Q: An arginine on one of the target's helices has a phenylalanine, a valine and a tyrosine from the binder gathered around it. The target is a bacterial glutamine synthetase and cystathionine beta-lyase binding protein, and the binder is a nanobody.

Target sequence: MITYVGLMSFTDKGLQSIKDTTKRAAAAREAAKKFGVNMRELVWTQGEYDLVSIVEGEDEKALSAFTLAIAMQGNIRFQSLRAFTSSEMDEILAKLP

Starting nanobody: EVQLVESGGGVVQPGGSLRLSCAASGFWDEFYFMSWVRQAPGKGPEWVSSILAVYAFTLYADSVKGRFTISRDNSKNTLYLQMNSLRPEDTALYYCARDSPPEEPGRYDVSSQGTLVTVSS

The two are predicted to dock like this:
């Protein structure tokens, strides 16, 4: 299981159709399933970023393809963070000398 | 009220081509998967292809990959299925449908009546 946190900002195009944002998100959640990707969380934020997501899947290339498929329509800019769960972090710590 | 009307079915020889159309009236938006589904005589429905227009995302059943192409014309609110290299096993009633909202996954909330495609020598 591979986890990514998505930090997203609306583009000018995304803001011009801002009233569609929750419909676009619901569509993205359904599209994720077709890539074998689970969009575990999606929230709209106020501050430096406009949306934050948590996505997970078994295939790194499928996760990347999903992100590109969403971003290429030009409504958001996307910054990805590879995330580790507590148990994964314990495995990482066990590798320290 | 959303209505879907399909056309373009007919009889064709193996190896031939057909293009199906599905025109939508009423509510039409880009935020739902639109699908082609087929039903052979005495069989259950079989999903063929889907498109999610907001992301230009297309999907195909393994049995039709490389032979069928789904597309959409936004100016005409029309869904298309280009069927090439047709085989006798493609014989079925073909209809278009809009996939369920996320809260009701796995069902179609609107579908057309269907157009018959017969592939035979």
């Amino acid at each position: 299981m591979i986890t990514y946190v998505g930090l997203m900002s609306f583009t000018d195009k995304g803001l011009q159709s801002i009233k569609d944002t929750t419909k676009r998100a619901a569509a993205a959640r359904e599209a994720a399933k077709k890539f074998g990707v689970n969009m575990r969380e999606l929230v709209w934020t106020q501050g430096e970023y406009d949306l934050v997501s948590i996505v997970e899947g078994e295939d790194e290339k499928a996760l990347s393809a999903f992100t590109l498929a969403i971003a290429m329509q030009g409504n958001i800019r996307f910054q990805s963070l590879r995330a580790f769960t507590s148990s994964e972090m314990d495995e990482i710590l066990a590798k320290l000398p | 009220e959303v209505q879907l009307v399909e056309s373009g079915g007919g009889v064709v020889q193996p190896g031939g081509s057909l293009r199906l159309s599905c025109a939508a009236s009423g509510f039409w938006d880009e935020f739902y998967f639109m699908s082609w589904v087929r039903q052979a005589p005495g069989k259950g429905p079989e999903w063929v292809s889907s498109i999610l227009a907001v992301y230009a995302f297309t999907l195909y059943a393994d049995s039709v990959k490389g032979r069928f192409t789904i597309s959409r014309d936004n100016s005409k609110n029309t869904l298309y299925l280009q069927m090439n290299s047709l085989r006798p096993e493609d014989t079925a009633l073909y209809y278009c449908a809009r996939d369920s909202p996320p809260e009701e996954p796995g069902r179609y909330d609107v579908s057309s009546q269907g157009t018959l495609v017969t592939v035979s020598s």

How do they meet?

A: Every structure and outcome here is a prediction, with no binding measurement behind it. Numbering runs sequentially along each chain and follows no antibody scheme.

That arginine is target Arg24. Binder Phe31 and Val54 rest against it, and binder Tyr55 hydrogen-bonds to its backbone. Farther along the helix, binder Phe33, Leu52, Phe57, Leu59 and Pro102 cover the target from Ala27 to Phe35. Each mutation is made in the best nanobody so far, the template.

Q: Trp28Asp changes a residue in CDR1, the first binding loop, that has no lasting contact with the target. Is this variant an upgrade or a downgrade?

A: A large predicted upgrade, and it becomes the template. Asp28 just grazes target Lys23, while binder Phe57 gains contact with target Ala69. A negative charge may suit the nearby lysine, or shedding the bulky ring may let the nanobody settle better.

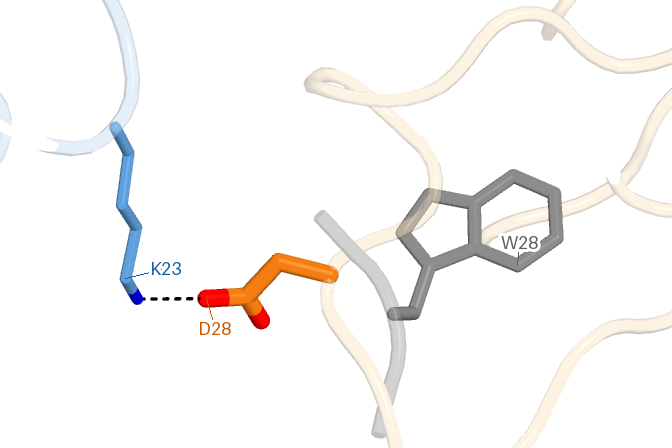
Trp28Asp near target Lys23, with the old binder overlaid on the new pose, the old side chain gray, the new one orange and target residues blue. Throughout, dashed lines are the polar contacts of just the one model drawn; the description keeps to bonds found in a majority of the models.

Q: Phe31Leu replaces the CDR1 ring lying against target Asp20, Lys23 and Arg24. Can this variant out-bind the template?

A: No, it is predicted to fall far short. No reliable bound arrangement emerges, so its contacts are unknown. Leucine is also hydrophobic, but a flat ring probably fits better along the long lysine and arginine side chains.

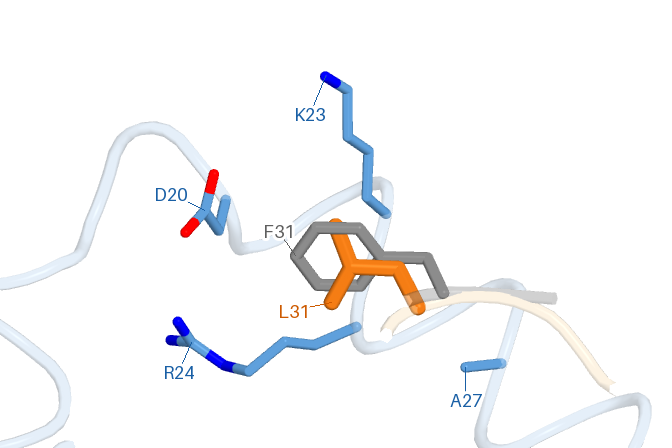
Phe31Leu with target Asp20, Lys23, Arg24 and Ala27.

Q: Binder Phe33 sits against target Glu30, Ala31 and Lys34. True or false: Phe33Asp changes binding very little.

A: False; predicted binding deteriorates sharply, and the nanobody cannot be placed with confidence. Aspartate might in principle pair with Lys34, but it removes the ring's broad surface and would probably bring a negative charge close to Glu30.

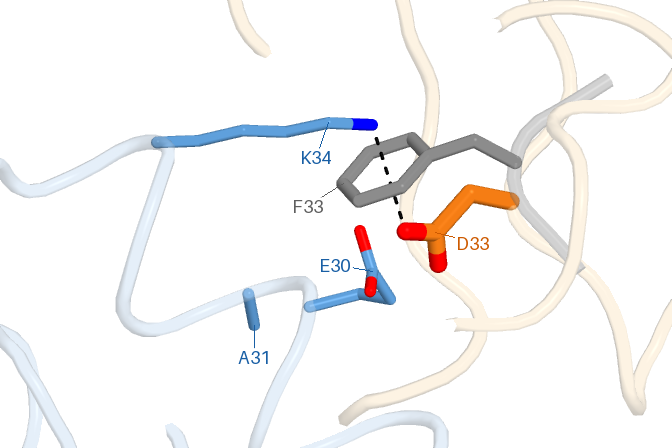
Phe33Asp with target Glu30, Ala31 and Lys34.

Q: Besides its hydrogen bond to Arg24, Tyr55 in CDR2 nestles among target Ala27, Ala28, Ile70 and Gln73. Does Tyr55Val give the target a stronger partner?

A: No, a much weaker one by prediction, with no dependable pose. Valine lacks the hydroxyl and is probably too short to fill the space between these helices. The two losses cannot be separated here.

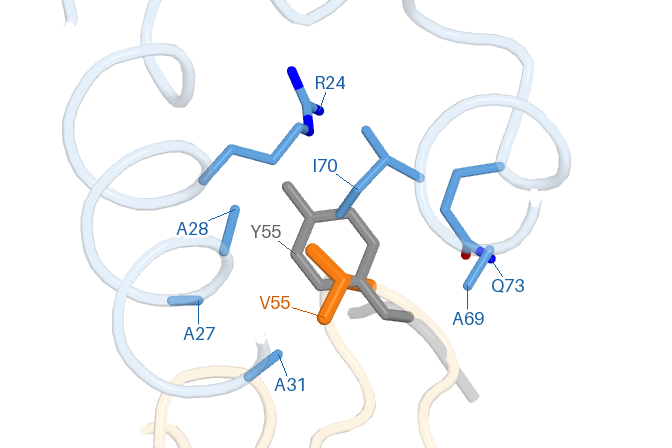
Tyr55Val amid target residues including Arg24, Ala27, Ala28, Ile70 and Gln73.

Q: Pro101Asn alters a CDR3 residue with no stable hold on the target. Is it an upgrade or a downgrade?

A: Neither; the prediction is a sideways move, so Pro101 stays. Asn101 brushes target Glu30 and Lys33, apparently too lightly to matter.

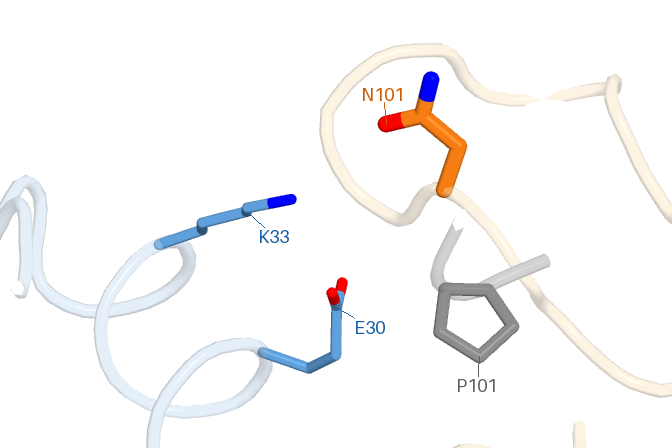
Pro101Asn near target Glu30 and Lys33, with the old binder overlaid on the new pose.

Q: Ala56 in CDR2 only skims target Gln73. Can the Ala56Gln variant out-bind the template?

A: No, it ties in the predictions, and alanine is kept. Glutamine makes the same faint contact, which suggests that there is room for a longer side chain but little for it to grip.

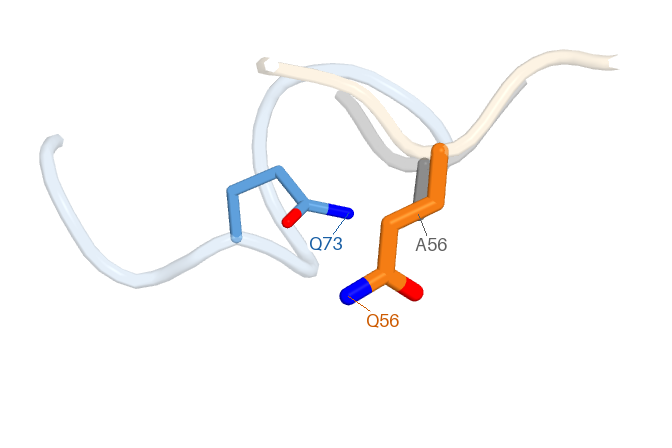
Ala56Gln beside target Gln73.

Q: Phe31Trp enlarges the ring that meets target Asp20, Lys23 and Arg24. True or false: binding hardly changes.

A: False; computed binding deteriorates, so Phe31 remains. Tryptophan touches the same residues, and binder Asp99 even gains a salt bridge to target Lys34. These contacts do not explain the decline, though the larger ring may fit less comfortably.

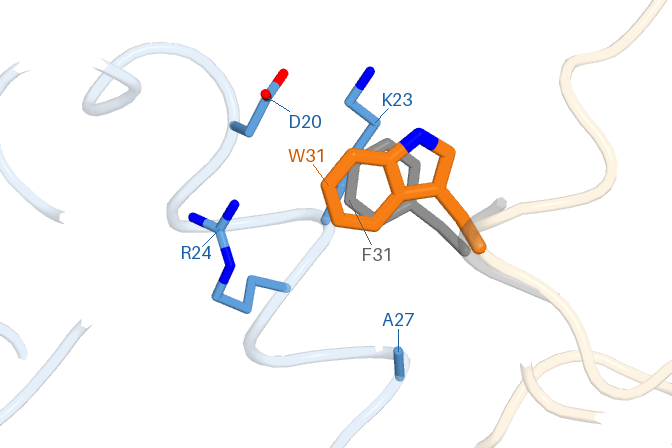
Phe31Trp with target Asp20, Lys23, Arg24 and Ala27.

Q: In the template, Leu52 of CDR2 presses on target Ala27 and Ala31. Does Leu52Ile make a stronger partner?

A: No, a far weaker one is expected. Ile52 keeps Ala27 but loses Ala31, and binder Phe57 trades target Ala31 and Ala69 for Lys34. Isoleucine matches leucine in size but branches nearer the backbone, which may spoil the close fit over the alanines and displace the neighbouring ring.

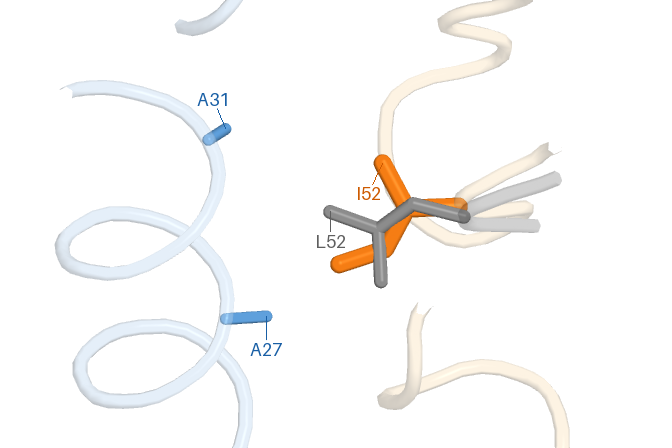
Leu52Ile with target Ala27 and Ala31.

Q: Arg107Glu reverses a charge in CDR3, where the arginine has no persistent target contact. Upgrade or downgrade?

A: Neither; predicted binding stays about level, and the template is unchanged. Glutamate does not engage the target either, so charge here seems to count for little.

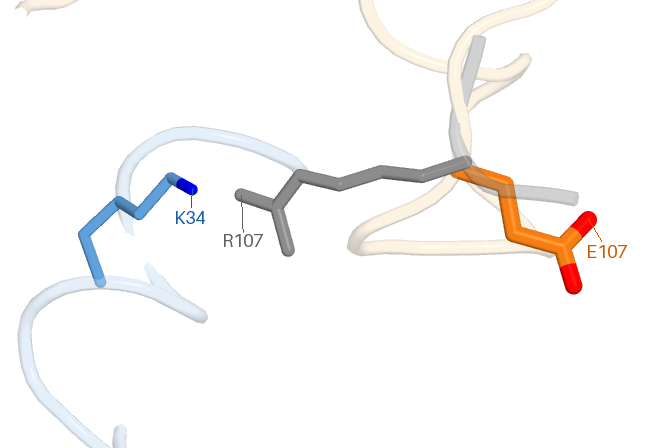
Arg107Glu with target Lys34.

Q: Phe31Thr puts a small polar residue in place of the ring on target Asp20, Lys23 and Arg24. Can it out-bind the template?

A: No, it is modelled to fall far short, without a trustworthy pose. Threonine probably covers too little of this patch. Since leucine also fares very poorly and tryptophan suffers less, the position appears to favor an aromatic ring of phenylalanine's size.

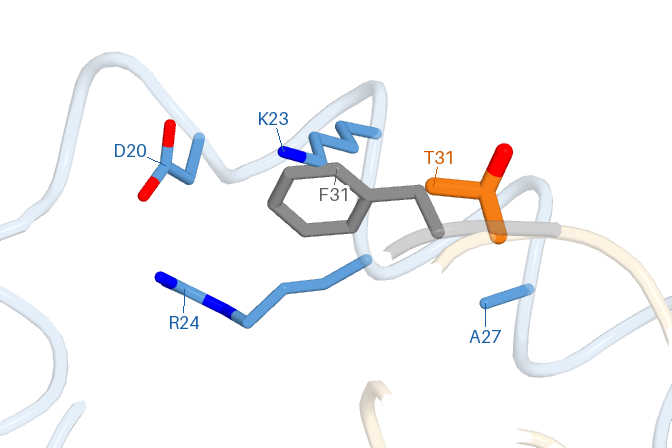
Phe31Thr with target Asp20, Lys23, Arg24 and Ala27.

Q: Arg107Tyr swaps the unengaged CDR3 arginine for an aromatic residue. True or false: this changes binding very little.

A: True, according to the prediction, and Arg107 stays. Tyrosine finds no lasting contact, and a ring presumably helps only where it has a surface to lie on.

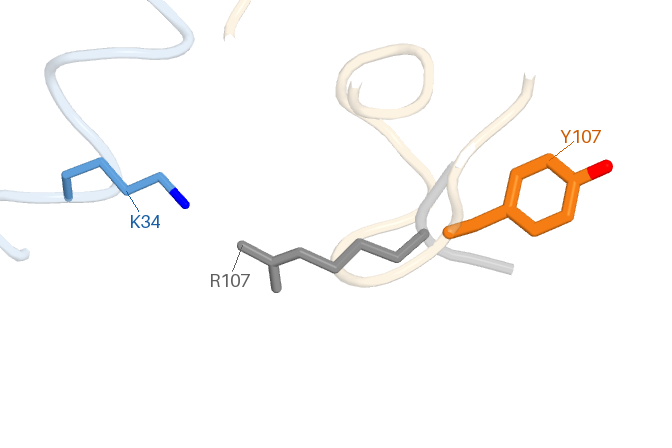
Arg107Tyr with target Lys34.

Q: Asp29Thr removes a CDR1 charge that makes no consistent contact with the target. Does the target get a stronger partner?

A: No, an equivalent one by prediction, so Asp29 is retained. Threonine also stays clear of the target, which probably explains the indifference.

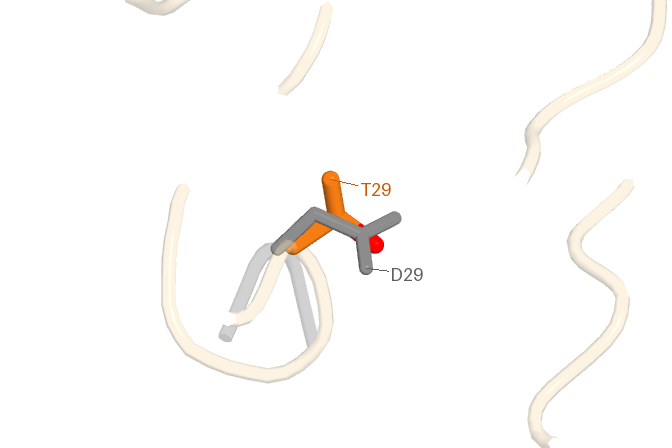
Asp29Thr, with no target residue near enough to be drawn.

Q: Arg107Gly strips the side chain from the CDR3 arginine, which has no regular partner on the target. Is that an upgrade or a downgrade?

A: Neither; it is a computed sideways move, and the template keeps Arg107. Glycine forms no lasting contact either. With glutamate, tyrosine and glycine all about level with arginine, this side chain seems to play little part in the interface.

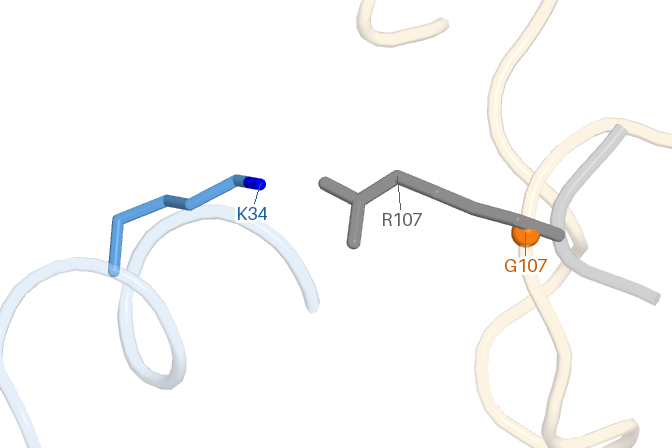
Arg107Gly with target Lys34.

Q: Leu52His brings a polar ring to the position covering target Ala27 and Ala31. Can this variant out-bind the template?

A: No, it is predicted to fall far short, with no convincing placement on the target. The alanines' methyl groups offer histidine no hydrogen-bond partner. Together with the isoleucine variant, this suggests that the spot needs leucine's shape and probably its nonpolar character too.

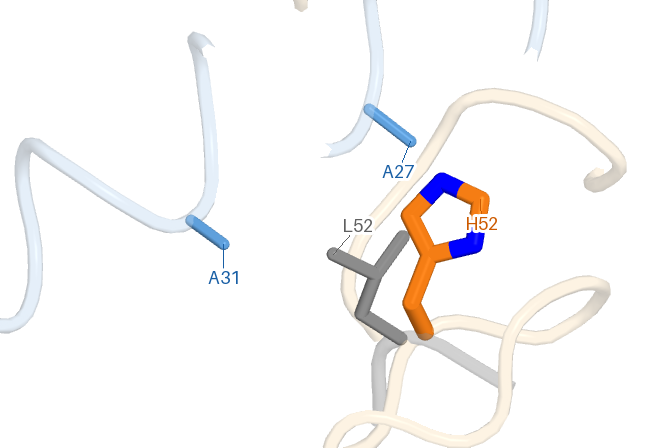
Leu52His with target Ala27 and Ala31.

Q: Pro102 in CDR3 rests on target Glu30 in the starting nanobody, but has no stable target contact in the template. True or false: Pro102Gly changes binding very little.

A: False; predicted binding improves, and this variant becomes the template, with Asp28 still in place. The backbone of Gly102 hydrogen-bonds to target Glu30. Proline has no backbone NH to donate, whereas glycine has one and is flexible enough that the loop may turn it toward the glutamate. That is a likely source of the gain.

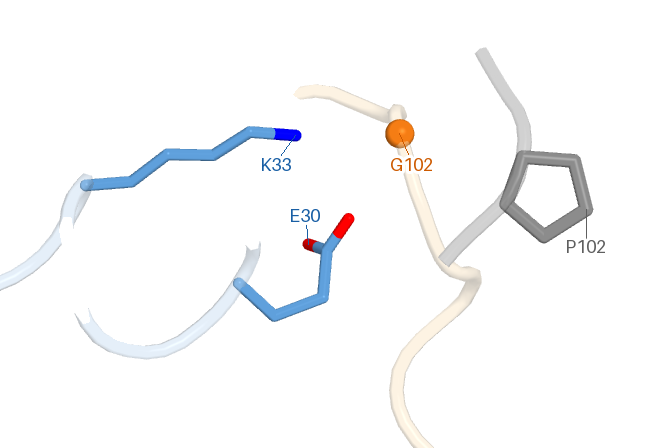
Pro102Gly with target Glu30 and Lys33.

Q: In this new template, binder Phe33 still lies against target Glu30, Ala31 and Lys34. Does Phe33Asp give the target a stronger partner in this setting?

A: No, a far weaker one is expected, and again no reliable pose emerges. The change in CDR3 does not make the ring dispensable. As before, lost surface and repulsion from Glu30 are plausible causes.

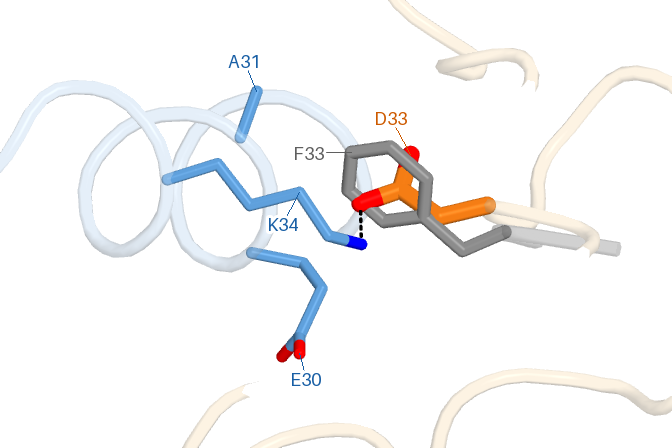
Phe33Asp with target Glu30, Ala31 and Lys34.

Q: Which nanobody comes out best overall?

A: The Trp28Asp/Pro102Gly variant. It is predicted to bind far better than the starting nanobody, although its modelled interface is only moderately certain.

Final nanobody: EVQLVESGGGVVQPGGSLRLSCAASGFDDEFYFMSWVRQAPGKGPEWVSSILAVYAFTLYADSVKGRFTISRDNSKNTLYLQMNSLRPEDTALYYCARDSPGEEPGRYDVSSQGTLVTVSS

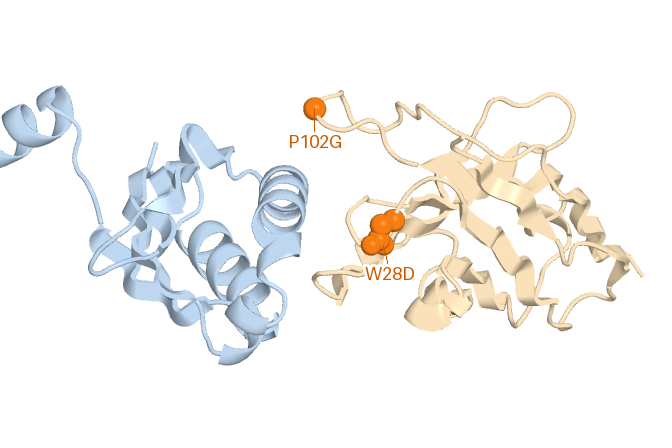
The whole final complex, with the target pale blue, the binder pale orange and the Trp28Asp/Pro102Gly mutations as orange spheres.

Q: What does this target want from a binder?

A: The predictions favor closely fitted aromatic and nonpolar side chains along the target's helical face. Binder Phe31 covers target Asp20, Lys23 and Arg24, and binder Phe33 covers target Glu30, Ala31 and Lys34. Binder Leu52 fits over target Ala27 and Ala31, while binder Tyr55 reaches between the helices and hydrogen-bonds to both. Binder Val54, Phe57 and Leu59 complete the surface, though no variant tests them.

Around that core, the predictions favor aspartate over tryptophan at binder position 28, near target Lys23, and glycine at 102, where the backbone can bond to target Glu30. Binder positions 29, 56, 101 and 107 tolerate the mutations tried without gaining from them.

They argue against shrinking or enlarging the ring at binder position 31, putting aspartate at 33, exchanging leucine at 52 for isoleucine or histidine, and shortening the tyrosine at 55. Although the site is rich in charged residues, its core seems to reward hydrophobic side chains of a matching shape.